# Antibody Fv variants against a YCII-related domain-containing protein

The target was a YCII-related domain-containing protein from Actinomycetes.

Target sequence: MYVILIDYTSELEDIDSALDAHGIWLNENYAAGRFLASGRREPRTGGVILAANRPREEIEAAVAKDPFALRGLAKHAIVEFHPSRVADDSLAKLFGD

Starting Fv, with heavy (HC) and light (LC) chains each numbered sequentially: VH: QVQLQQSGAELSKPGASVKMSCKASGYTSTNNVMHWIKQRPGQGLEWIGYIFIKDGFTEYNQNFKDKATLTADKSSSTAYMELSSLTSEDSAVYYCARLGTEKSYWGQGTTLTVSS VL: DIQLTQSPSSLAVSAGDNVTMSCKSSQSLYNFFDGGLLYAWYQQKPGQSPKLLIYWVSNRQSGVPDRFTGSGSGTDFTLTISRVQVEDLAIYYCHQRNAPLTFGGGTKLEIK

Here is the predicted structure of the unmutated complex.
């Protein structure tokens, strides 16, 4: 699985102008089963995406198509992890380990 | 402090084109977006589109795609809008704006009058 | 495209009255993951550019008096002005940011 960390490197007004396109990109990746959850950071300095257990190359290709990456508005870090403990058996299937 | 200064009023004839400007100041970054909004007399606000001044990337409201052309000069932090094939329906105040979710900055407006 | 329908189109009140105006979206604006409800109110006084009044449904912009209150969820949103002052004479527009960006048709507030 992956945690994708987004750090804004531009003014919020510039981020906000690309936010709808970013949302469309998120929805495409939810529909493809690549993304499981996402949200903004508090305070509003970026975002976090929880990505499914897919080939790293697939996740990297998806991240490269983020409008925030295409417009140079943010930096992305892709952290791979292997869940070893979960709160609930139903979550174990979701996290893939 | 962010300030947006728009070019002066325009008087044009039907069928002509007009180009108006919006100069931005007070930014700490060159990667900035400028929106354009139309307001006809006694009517509401219509979003035209935006441009990223740094790289010239644009997105248009479909209703304005054949009417408006957005350009920019990043060296002067100036955005431009050209309106083509003018009709009386193009008579309006046109605003440039930086539209954030939590802050916005608007120019003073440029009045365009298209008279026959 | 998301359409915003404001009501009433105009109203006239006396100074000190409380007023409520509404805005209805054609689709739910709620977004759990992309920044919540990207919904705003703008104020435009005669001869002036629009000014951001309320953002994120209910957050007042700096310098906006606490008599201005935004609320709502889903498709239904309201702006309430308590103890209306003469300087509140303006057109009020709701605004949403799911592309294409749209504004409501406006509610004109007049003070008798």
């Amino acid at each position: 699985m992956y945690v994708i960390l987004i750090d804004y490197t531009s003014e919020l007004e510039d981020i906000d102008s690309a936010l709808d396109a970013h949302g469309i990109w998120l929805n495409e990746n939810y529909a493809a089963g690549r993304f499981l959850a996402s949200g903004r950071r508090e305070p509003r300095t970026g975002g976090v995406i929880l990505a499914a257990n897919r080939p790293r190359e697939e996740i990297e290709a998806a991240v490269a198509k983020d409008p925030f990456a295409l417009r140079g508005l943010a930096k992305h870090a892709i952290v791979e992890f292997h869940p070893s403990r979960v709160a609930d058996d139903s979550l174990a299937k979701l996290f893939g380990d | 402090q962010v300030q947006l200064q728009q070019s002066g009023a325009e008087l044009s004839k039907p069928g002509a084109s007009v180009k108006m400007s919006c100069k931005a100041s007070g930014y700490t970054s060159t990667n900035n977006v400028m929106h354009w909004i139309k307001q006809r007399p006694g009517q509401g606000l219509e979003w035209i589109g935006y441009i990223f001044i740094k790289d010239g990337f644009t997105e248009y409201n479909q209703n304005f795609k054949d009417k408006a052309t957005l350009t920019a000069d990043k060296s002067s932090s100036t955005a431009y809008m050209e309106l083509s094939s003018l009709t009386s329906e193009d008579s309006a105040v046109y605003y440039c704006a930086r539209l954030g979710t939590e802050k916005s900055y608007w120019g003073q407006g440029t009045t365009l009058t298209v008279s026959s | 495209d998301i359409q915003l329908t404001q009501s009433p189109s105009s109203l006239a009140v006396s100074a000190g009255d409380n007023v409520t105006m509404s805005c209805k979206s054609s689709q739910s604006l709620y977004n759990f993951f992309d920044g919540g409800l990207l919904y705003a109110w703008y104020q435009q006084k005669p001869g002036q550019s629009p000014k951001l009044l309320i953002y994120w449904v209910s957050n007042r912009q700096s310098g906006v008096p606490d008599r201005f209150t935004g609320s709502g969820s889903g498709t239904d949103f309201t702006l309430t002005i308590s103890r209306v002052q003469v300087e509140d004479l303006a057109i009020y527009y709701c605004h949403q940011r799911n592309a294409p960006l749209t504004f409501g048709g406006g509610t004109k507030l007049e003070i008798k």

All structures and outcomes here are computed predictions, and none has been checked by experiment.

## The HC loops and their target contacts

Step 1 combined HC Tyr50Pro and HC Thr101Asp. HC Tyr50 had packed on target Ser17, and HC Thr101 had hydrogen-bonded to target Asp16 and Arg44. The variant ranked far lower than the starting design, which remained the incumbent (the best design so far). No reliable pose emerged. Proline may have distorted the backbone, or the new carboxylate may have been repelled by target Asp16.

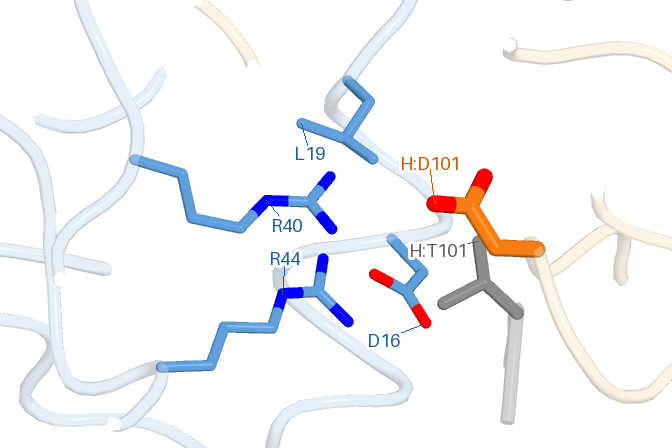
HC Thr101Asp with target Asp16, Leu19, Arg40 and Arg44, showing the old side chain in gray, the new one in orange and target residues in blue. Only one of the repeated predictions is pictured each time, with dashes for its possible hydrogen bonds; the text goes by what most predictions agree on, which may be fewer bonds.

Step 2 made one replacement, HC Phe52Trp, at a CDR-H2 ring lying against target Arg71 and Leu73. Predicted affinity was higher, and the variant became the incumbent. The indole kept both neighbors and also reached target Asp14, so broader coverage of this surface probably helped.

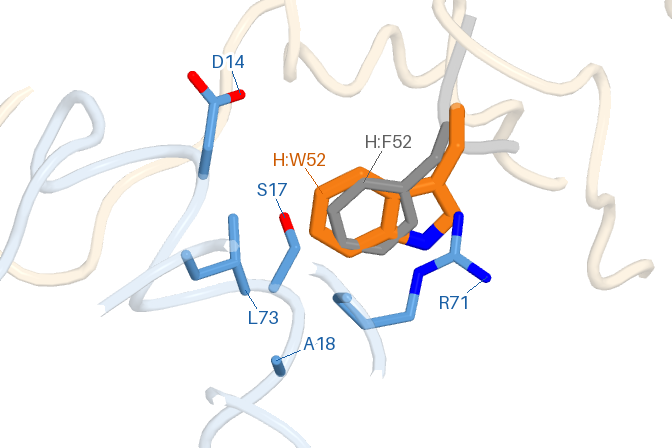
HC Phe52Trp with target Asp14, Ser17, Ala18, Arg71 and Leu73.

Step 3 introduced HC Ser29Asp, HC Gly100Ser, HC Thr101Ile and LC Phe32Trp. HC Ser29 had grazed target Ser10, HC Gly100 had skirted Glu13 and Asp16, HC Thr101 had bonded to Asp16 and Arg44, and LC Phe32 had rested on Gly23. The set was computed to be unfavorable and was dropped. HC Ser100 and LC Trp32 added packing, but HC Asp29 sat near the like charge of target Asp14, HC Ile101 lacked threonine's hydroxyl bonds, and HC Glu102 lost its salt bridge to target Arg44. These polar costs may have outweighed the packing.

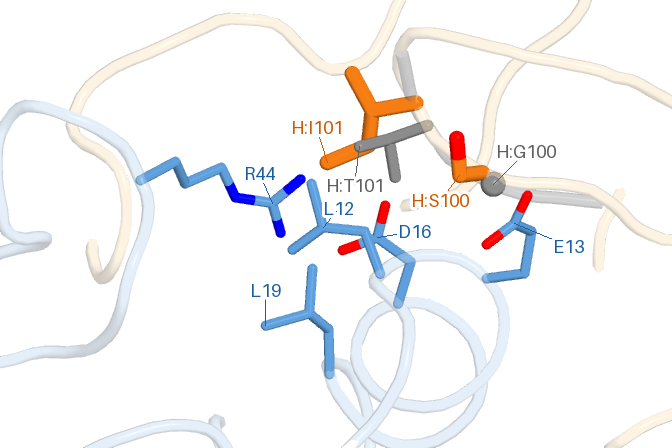
HC Thr101Ile and Gly100Ser with target Leu12, Glu13, Asp16, Leu19 and Arg44.

Step 4 paired HC Val33Thr with LC Asp34Glu. The valine had packed on target Ser17 and bonded to Asp14 through its backbone, while the aspartate had only brushed target Arg40. The pair ranked lower and was not kept. HC Thr33 added hydrogen bonds to target Asp14 and Ser17, and LC Glu34 formed a salt bridge with target Arg44. Although CDR-H3 lost some packing, the contacts did not clearly explain the decline.

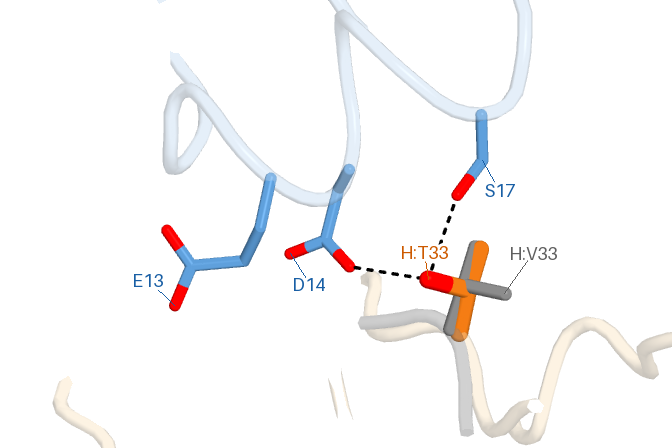
HC Val33Thr with target Glu13, Asp14 and Ser17.

## CDR-H3 and the LC loops

Step 5 comprised HC Lys103Arg, LC Arg97Phe and LC Ala99Leu. The lysine had had no persistent partner, the arginine had bonded to the backbone of target Asp16, and the alanine had scarcely reached target Asp20. This variant ranked higher, and all three replacements were carried forward. HC Arg103 formed salt bridges with target Glu11 and Glu13, while LC Phe97 and LC Leu99 packed on target Asp16 and Asp20, respectively. Charge pairing and fuller packing could both have contributed.

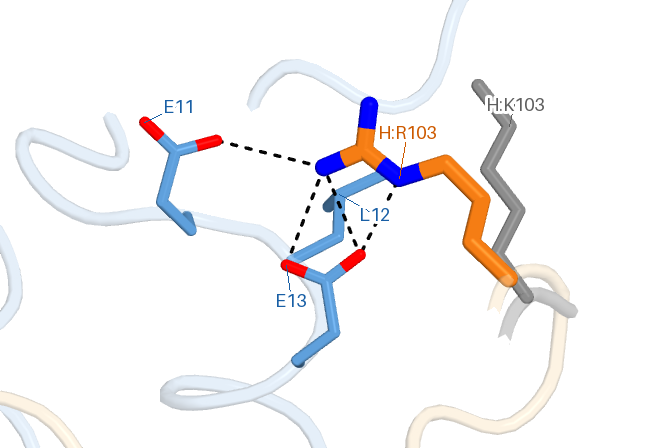
HC Lys103Arg with target Glu11, Leu12 and Glu13.

Step 6 tested HC Val33Phe, HC Tyr50Phe and LC Phe33Ile. HC Val33 had contacted target Asp14 and Ser17, HC Tyr50 had by then only grazed Ser17, and LC Phe33 had packed on Leu19 and Arg40. Predicted affinity was lower, so the incumbent stood. HC Phe33 spread onto target Ala18 as HC Trp52 lost contact with Asp14, suggesting crowding. LC Ile33 left target Arg40 for His22, Gly23 and Leu26, and may have been a poor substitute for a ring.

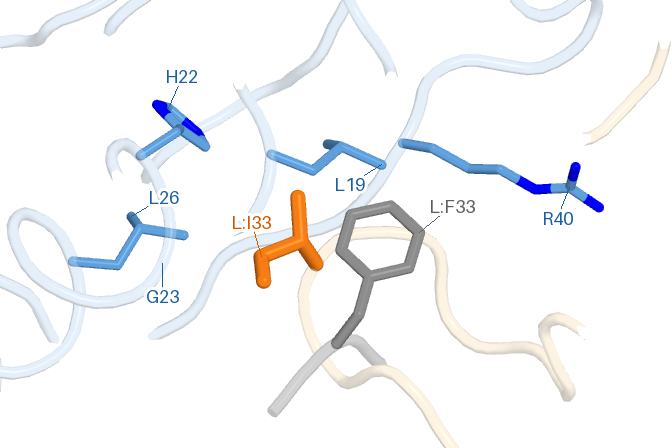
LC Phe33Ile with target Leu19, His22, Gly23, Leu26 and Arg40.

Step 7 brought together HC Asn32Thr, HC Arg98Ser, HC Arg103Pro and LC Phe33Met. HC Asn32 had lightly touched target Asp14, the HC arginines had paired with Glu11, Glu13 and Asp14, and LC Phe33 had lain on Leu19 and Arg40. The variant ranked far lower and was discarded. Its pose could not be placed with confidence. Removing both positive charges from this acidic patch was a plausible cause, as was a proline in CDR-H3.

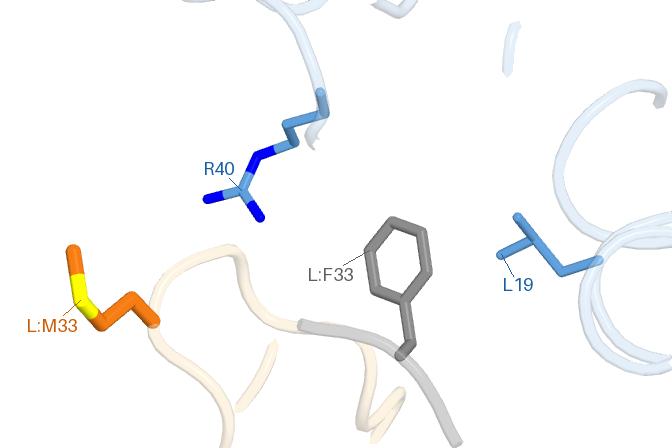
LC Phe33Met, overlaid on the incumbent's pose, with target Leu19 and Arg40.

In step 8, HC Phe57Tyr altered a residue at the fringe of target Arg71, and LC Asn98His altered one without a stable contact. The pair was computed to be favorable and entered the incumbent. HC Tyr57 stayed marginal, whereas LC His98 packed on target Asp20 and hydrogen-bonded to it. CDR-L1 also engaged further, with LC Phe33 bonding backbone to backbone with target Arg40 and LC Asp34 pairing with Arg44. The gain may therefore have been partly indirect.

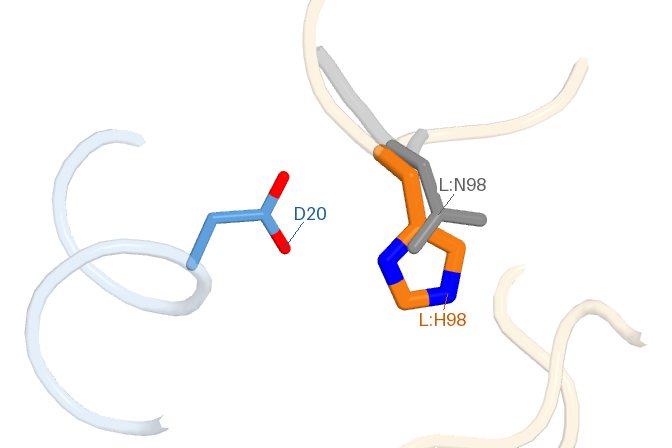
LC Asn98His with target Asp20.

Step 9 applied HC Asn32Leu and HC Arg103Lys, at residues that had hydrogen-bonded to target Asp14 and formed salt bridges with Glu11 and Glu13, respectively. Predicted affinity was essentially unchanged, and the incumbent was retained. Both new side chains made only glancing contact. The lost interactions were perhaps worth little, as is common for solvent-exposed polar pairs.

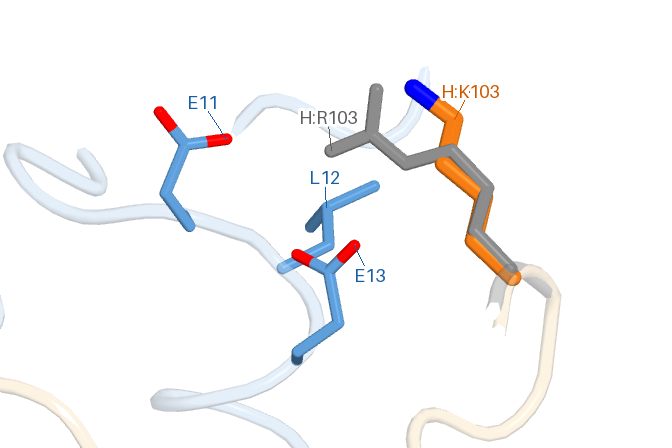
HC Arg103Lys with target Glu11, Leu12 and Glu13.

## CDR-L1 and the neighboring loops

Step 10 combined HC Asn32Leu, HC Val33Thr, LC Phe33Trp and LC Asp34Glu. The HC residues had contacted target Asp14 and Ser17. LC Phe33 now lay among target Ile6, His22, Leu26, Ser38, Gly39 and Gly47, and LC Asp34 had engaged Arg40 and Arg44. The variant ranked higher and became the incumbent, with all four replacements.

LC Trp33 extended to target Ile49 and Phe68 and hydrogen-bonded to Tyr8. HC Thr33 bonded to target Asp14 and Ser17, and LC Glu34 kept the Arg44 salt bridge despite nearing Asp16. An indole suits a largely hydrophobic pocket with a polar group inside. Since the other replacements had appeared in steps 4 and 9 without benefit, tryptophan was the likeliest contributor, although it was never tested alone.

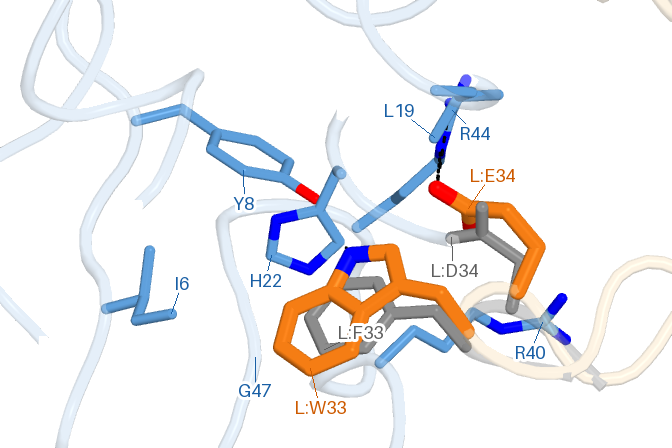
LC Phe33Trp and Asp34Glu with target Ile6, Tyr8, Leu19, His22, Arg40, Arg44 and Gly47.

Step 11 made LC Asn31Leu, LC Trp33His and LC Glu34Gln. The asparagine had brushed target Leu19, the tryptophan had filled the pocket, and the glutamate had paired with target Arg44. These changes were computed to be unfavorable and were set aside. LC Leu31 packed on target Leu19, but LC His33 lost Tyr8 and the pocket's strand residues, and LC Gln34 exchanged the salt bridge for a hydrogen bond. An underfilled pocket probably contributed.

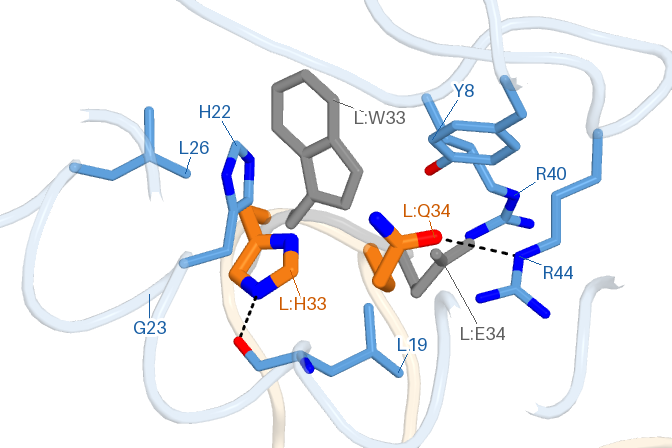
LC Trp33His and Glu34Gln with target Tyr8, Leu19, His22, Gly23, Leu26, Arg40 and Arg44.

Step 12 examined LC His98Arg, at a CDR-L3 residue that by then made only slight contact with target Asp20. The variant ranked about level with the incumbent and was not adopted. Arginine stayed equally peripheral and formed no salt bridge, which may explain why its charge brought no advantage.

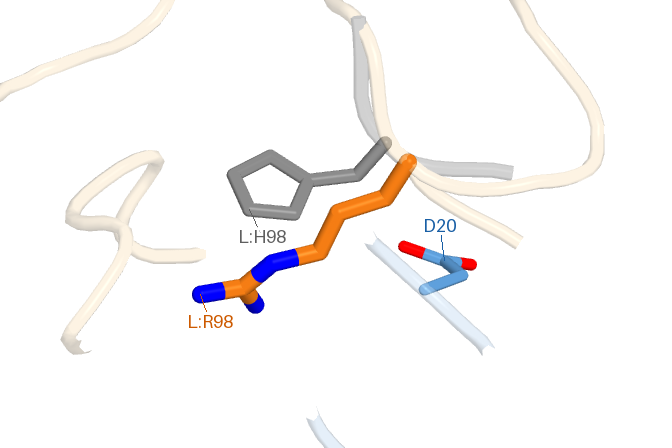
LC His98Arg with target Asp20.

Step 13 introduced HC Tyr57Asn, HC Leu99Arg and HC Thr101Gly. The tyrosine had grazed target Arg71, the leucine had skirted Glu13 and Ser17, and the threonine had bonded to Asp16 and Arg44. Predicted affinity was lower, and none was kept. HC Asn57 packed on target Arg71, HC Arg99 found no firm partner, and HC Gly101 kept only the backbone bond to target Asp16. Losing threonine's hydroxyl and packing was a likely cost.

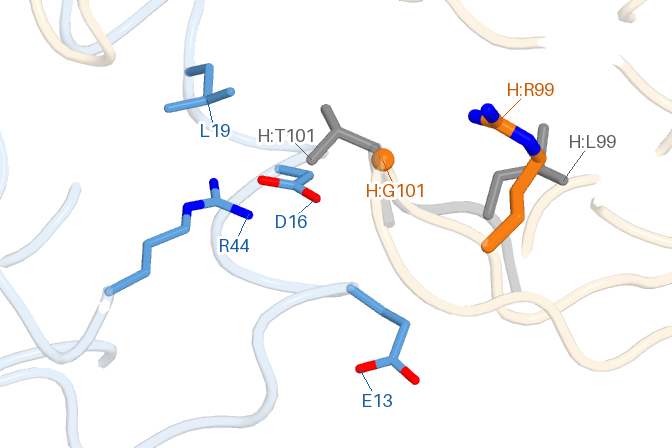
HC Thr101Gly and Leu99Arg with target Glu13, Asp16, Leu19 and Arg44.

Step 14 tested HC Arg103Lys, LC Trp33Tyr, LC Glu34Met and LC Tyr39Leu. HC Arg103 had paired with target Glu11 and Glu13, LC Trp33 had occupied the pocket, LC Glu34 had paired with target Arg44, and LC Tyr39 had made no lasting contact. The incumbent stayed, as the variant ranked lower. LC Tyr33 preserved the bond to target Tyr8 but no longer packed on Ile6, Ser38, Gly39 or Ile49. HC Lys103 and LC Met34 formed no salt bridges, and LC Leu39 remained disengaged. Less complete pocket filling was again a plausible cause.

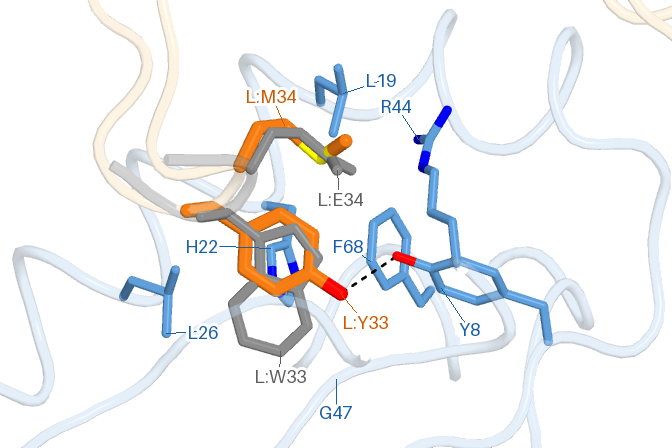
LC Trp33Tyr and Glu34Met with target Tyr8, Leu19, His22, Leu26, Arg44, Gly47 and Phe68.

## The HC face from target Glu13 to Arg71

Step 15 made HC Tyr57Asp, where the ring had only skimmed target Arg71. The replacement was computed to be neutral and was not retained. Aspartate packed on that arginine and formed a salt bridge with it, but HC Asp55 already supplied one, so another may have added little.

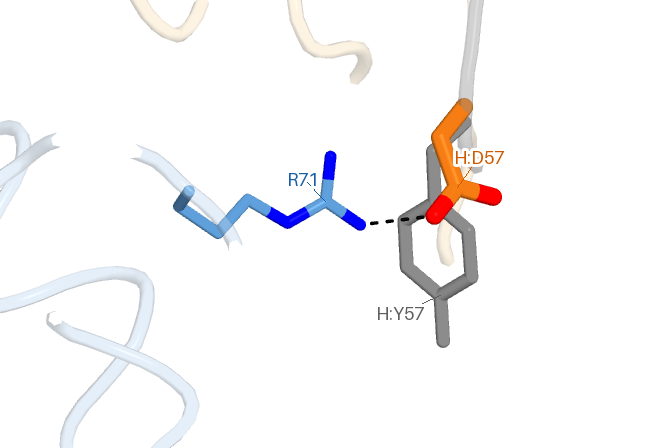
HC Tyr57Asp with target Arg71.

Step 16 combined HC Leu32Lys, HC Gly100Asp and HC Thr101Glu. The leucine and glycine had lightly touched target Asp14 and Glu13/Asp16, respectively, and the threonine had bonded to Asp16 and Arg44. Predicted affinity was far lower, and the set was rejected. HC Lys32 stayed marginal. HC Glu101 gained a salt bridge to target Arg44, but both new carboxylates lay near Asp16, and HC Arg103 lost its salt bridges. Repulsion from the acidic helix probably dominated.

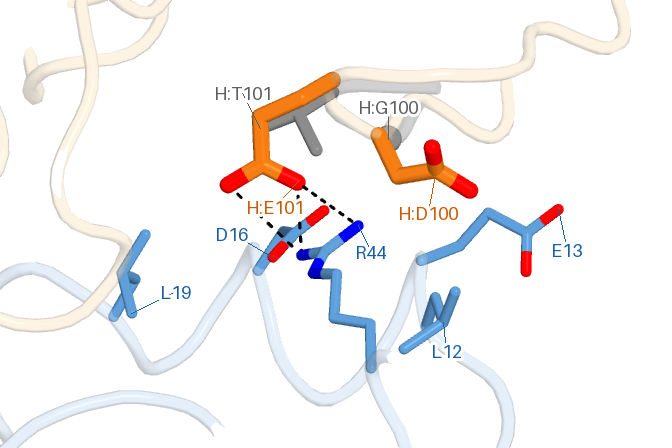
HC Thr101Glu and Gly100Asp with target Leu12, Glu13, Asp16, Leu19 and Arg44.

Step 17 paired HC Asn31Ser with HC Gly100Pro. The asparagine had bonded to the backbone of target Arg71 and Gly72, and the glycine had lain loosely beside Glu13 and Asp16. The pair was computed to be strongly unfavorable and was dropped. HC Ser31 lost those bonds, and HC Pro100 pressed on target Glu13 and Asp16 while HC Arg103 lost its bridge to Glu11. Serine may have been too short, or CDR-H3 may have needed glycine's small size and flexibility.

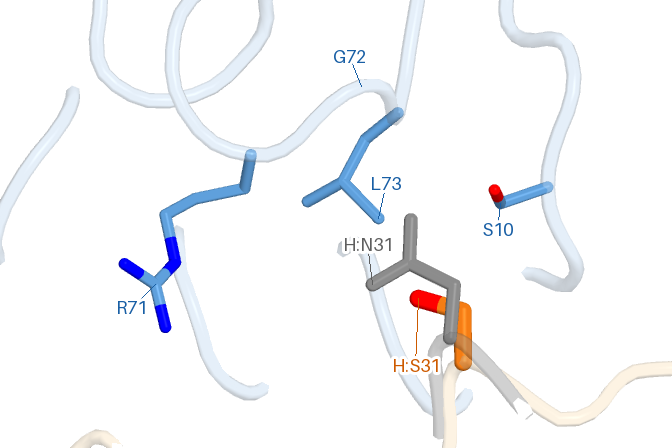
HC Asn31Ser with target Ser10, Arg71, Gly72 and Leu73.

Step 18 tested HC Tyr50His, at a residue then bonded to the backbone of target Ser17. The ranking barely moved, and the incumbent was kept. Histidine lost the bond, but HC Trp52 gained packing on target Ser17 and Ala18, possibly in compensation.

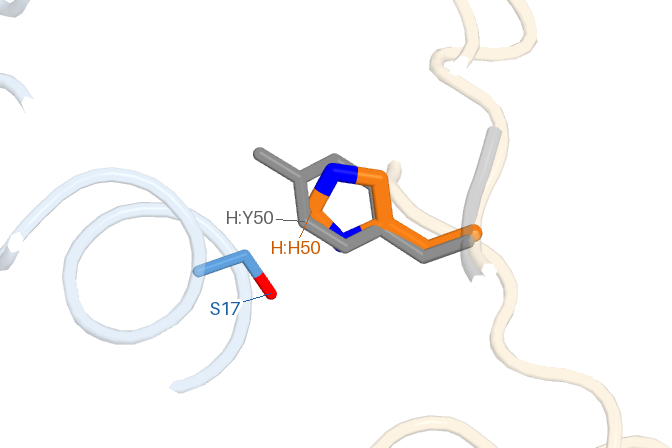
HC Tyr50His with target Ser17.

## The assembled interface

The best design came from step 10 and ranked far higher than the start, with a confidently predicted interface. It carried HC Asn32Leu, Val33Thr, Phe52Trp, Phe57Tyr and Lys103Arg, together with LC Phe33Trp, Asp34Glu, Arg97Phe, Asn98His and Ala99Leu.

Best design: VH: QVQLQQSGAELSKPGASVKMSCKASGYTSTNLTMHWIKQRPGQGLEWIGYIWIKDGYTEYNQNFKDKATLTADKSSSTAYMELSSLTSEDSAVYYCARLGTERSYWGQGTTLTVSS VL: DIQLTQSPSSLAVSAGDNVTMSCKSSQSLYNFWEGGLLYAWYQQKPGQSPKLLIYWVSNRQSGVPDRFTGSGSGTDFTLTISRVQVEDLAIYYCHQFHLPLTFGGGTKLEIK

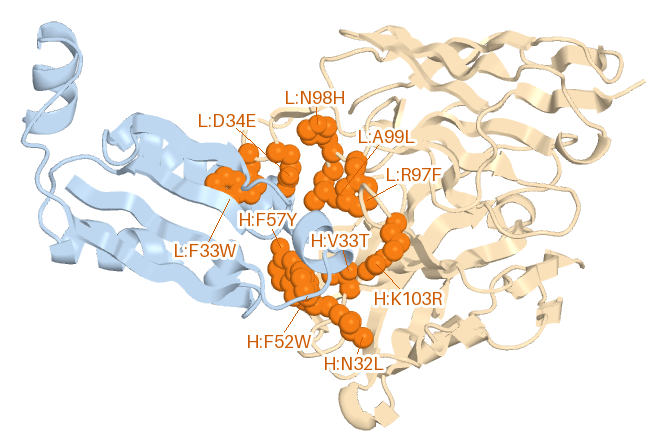
The whole final complex, with the target in pale blue, the binder in pale orange and side chains that differ from the start as orange spheres.

## What the target wants from a binder

The predictions favored large aromatics at two sites: LC Trp33 in the target pocket lined by Ile6, Tyr8, Leu26 and Phe68, and HC Trp52 against target Asp14, Arg71 and Leu73. Only the latter gain was isolated by a single replacement.

Along the target's acidic helix, they favored positive charge at HC Arg98, with HC Arg103 apparently less important, and small hydroxyl side chains at HC Thr33 and Thr101. LC Phe97 and Leu99 supplied hydrophobic packing on target Asp16 and Asp20. Binder carboxylates faced the target's arginines, with HC Asp55 at Arg71 and HC Glu102 and LC Glu34 at Arg44, while HC Asn31 held the backbone of target Arg71 and Gly72. HC positions 50 and 57 and LC position 98 tolerated the single replacements tried.

The predictions disfavored variants that put acids near target Asp14 or Asp16 from HC positions 29, 100 or 101, introduced proline, replaced HC Gly100 or Thr101, or shrank LC residue 33. All those changes came in combinations, so their individual costs remained uncertain.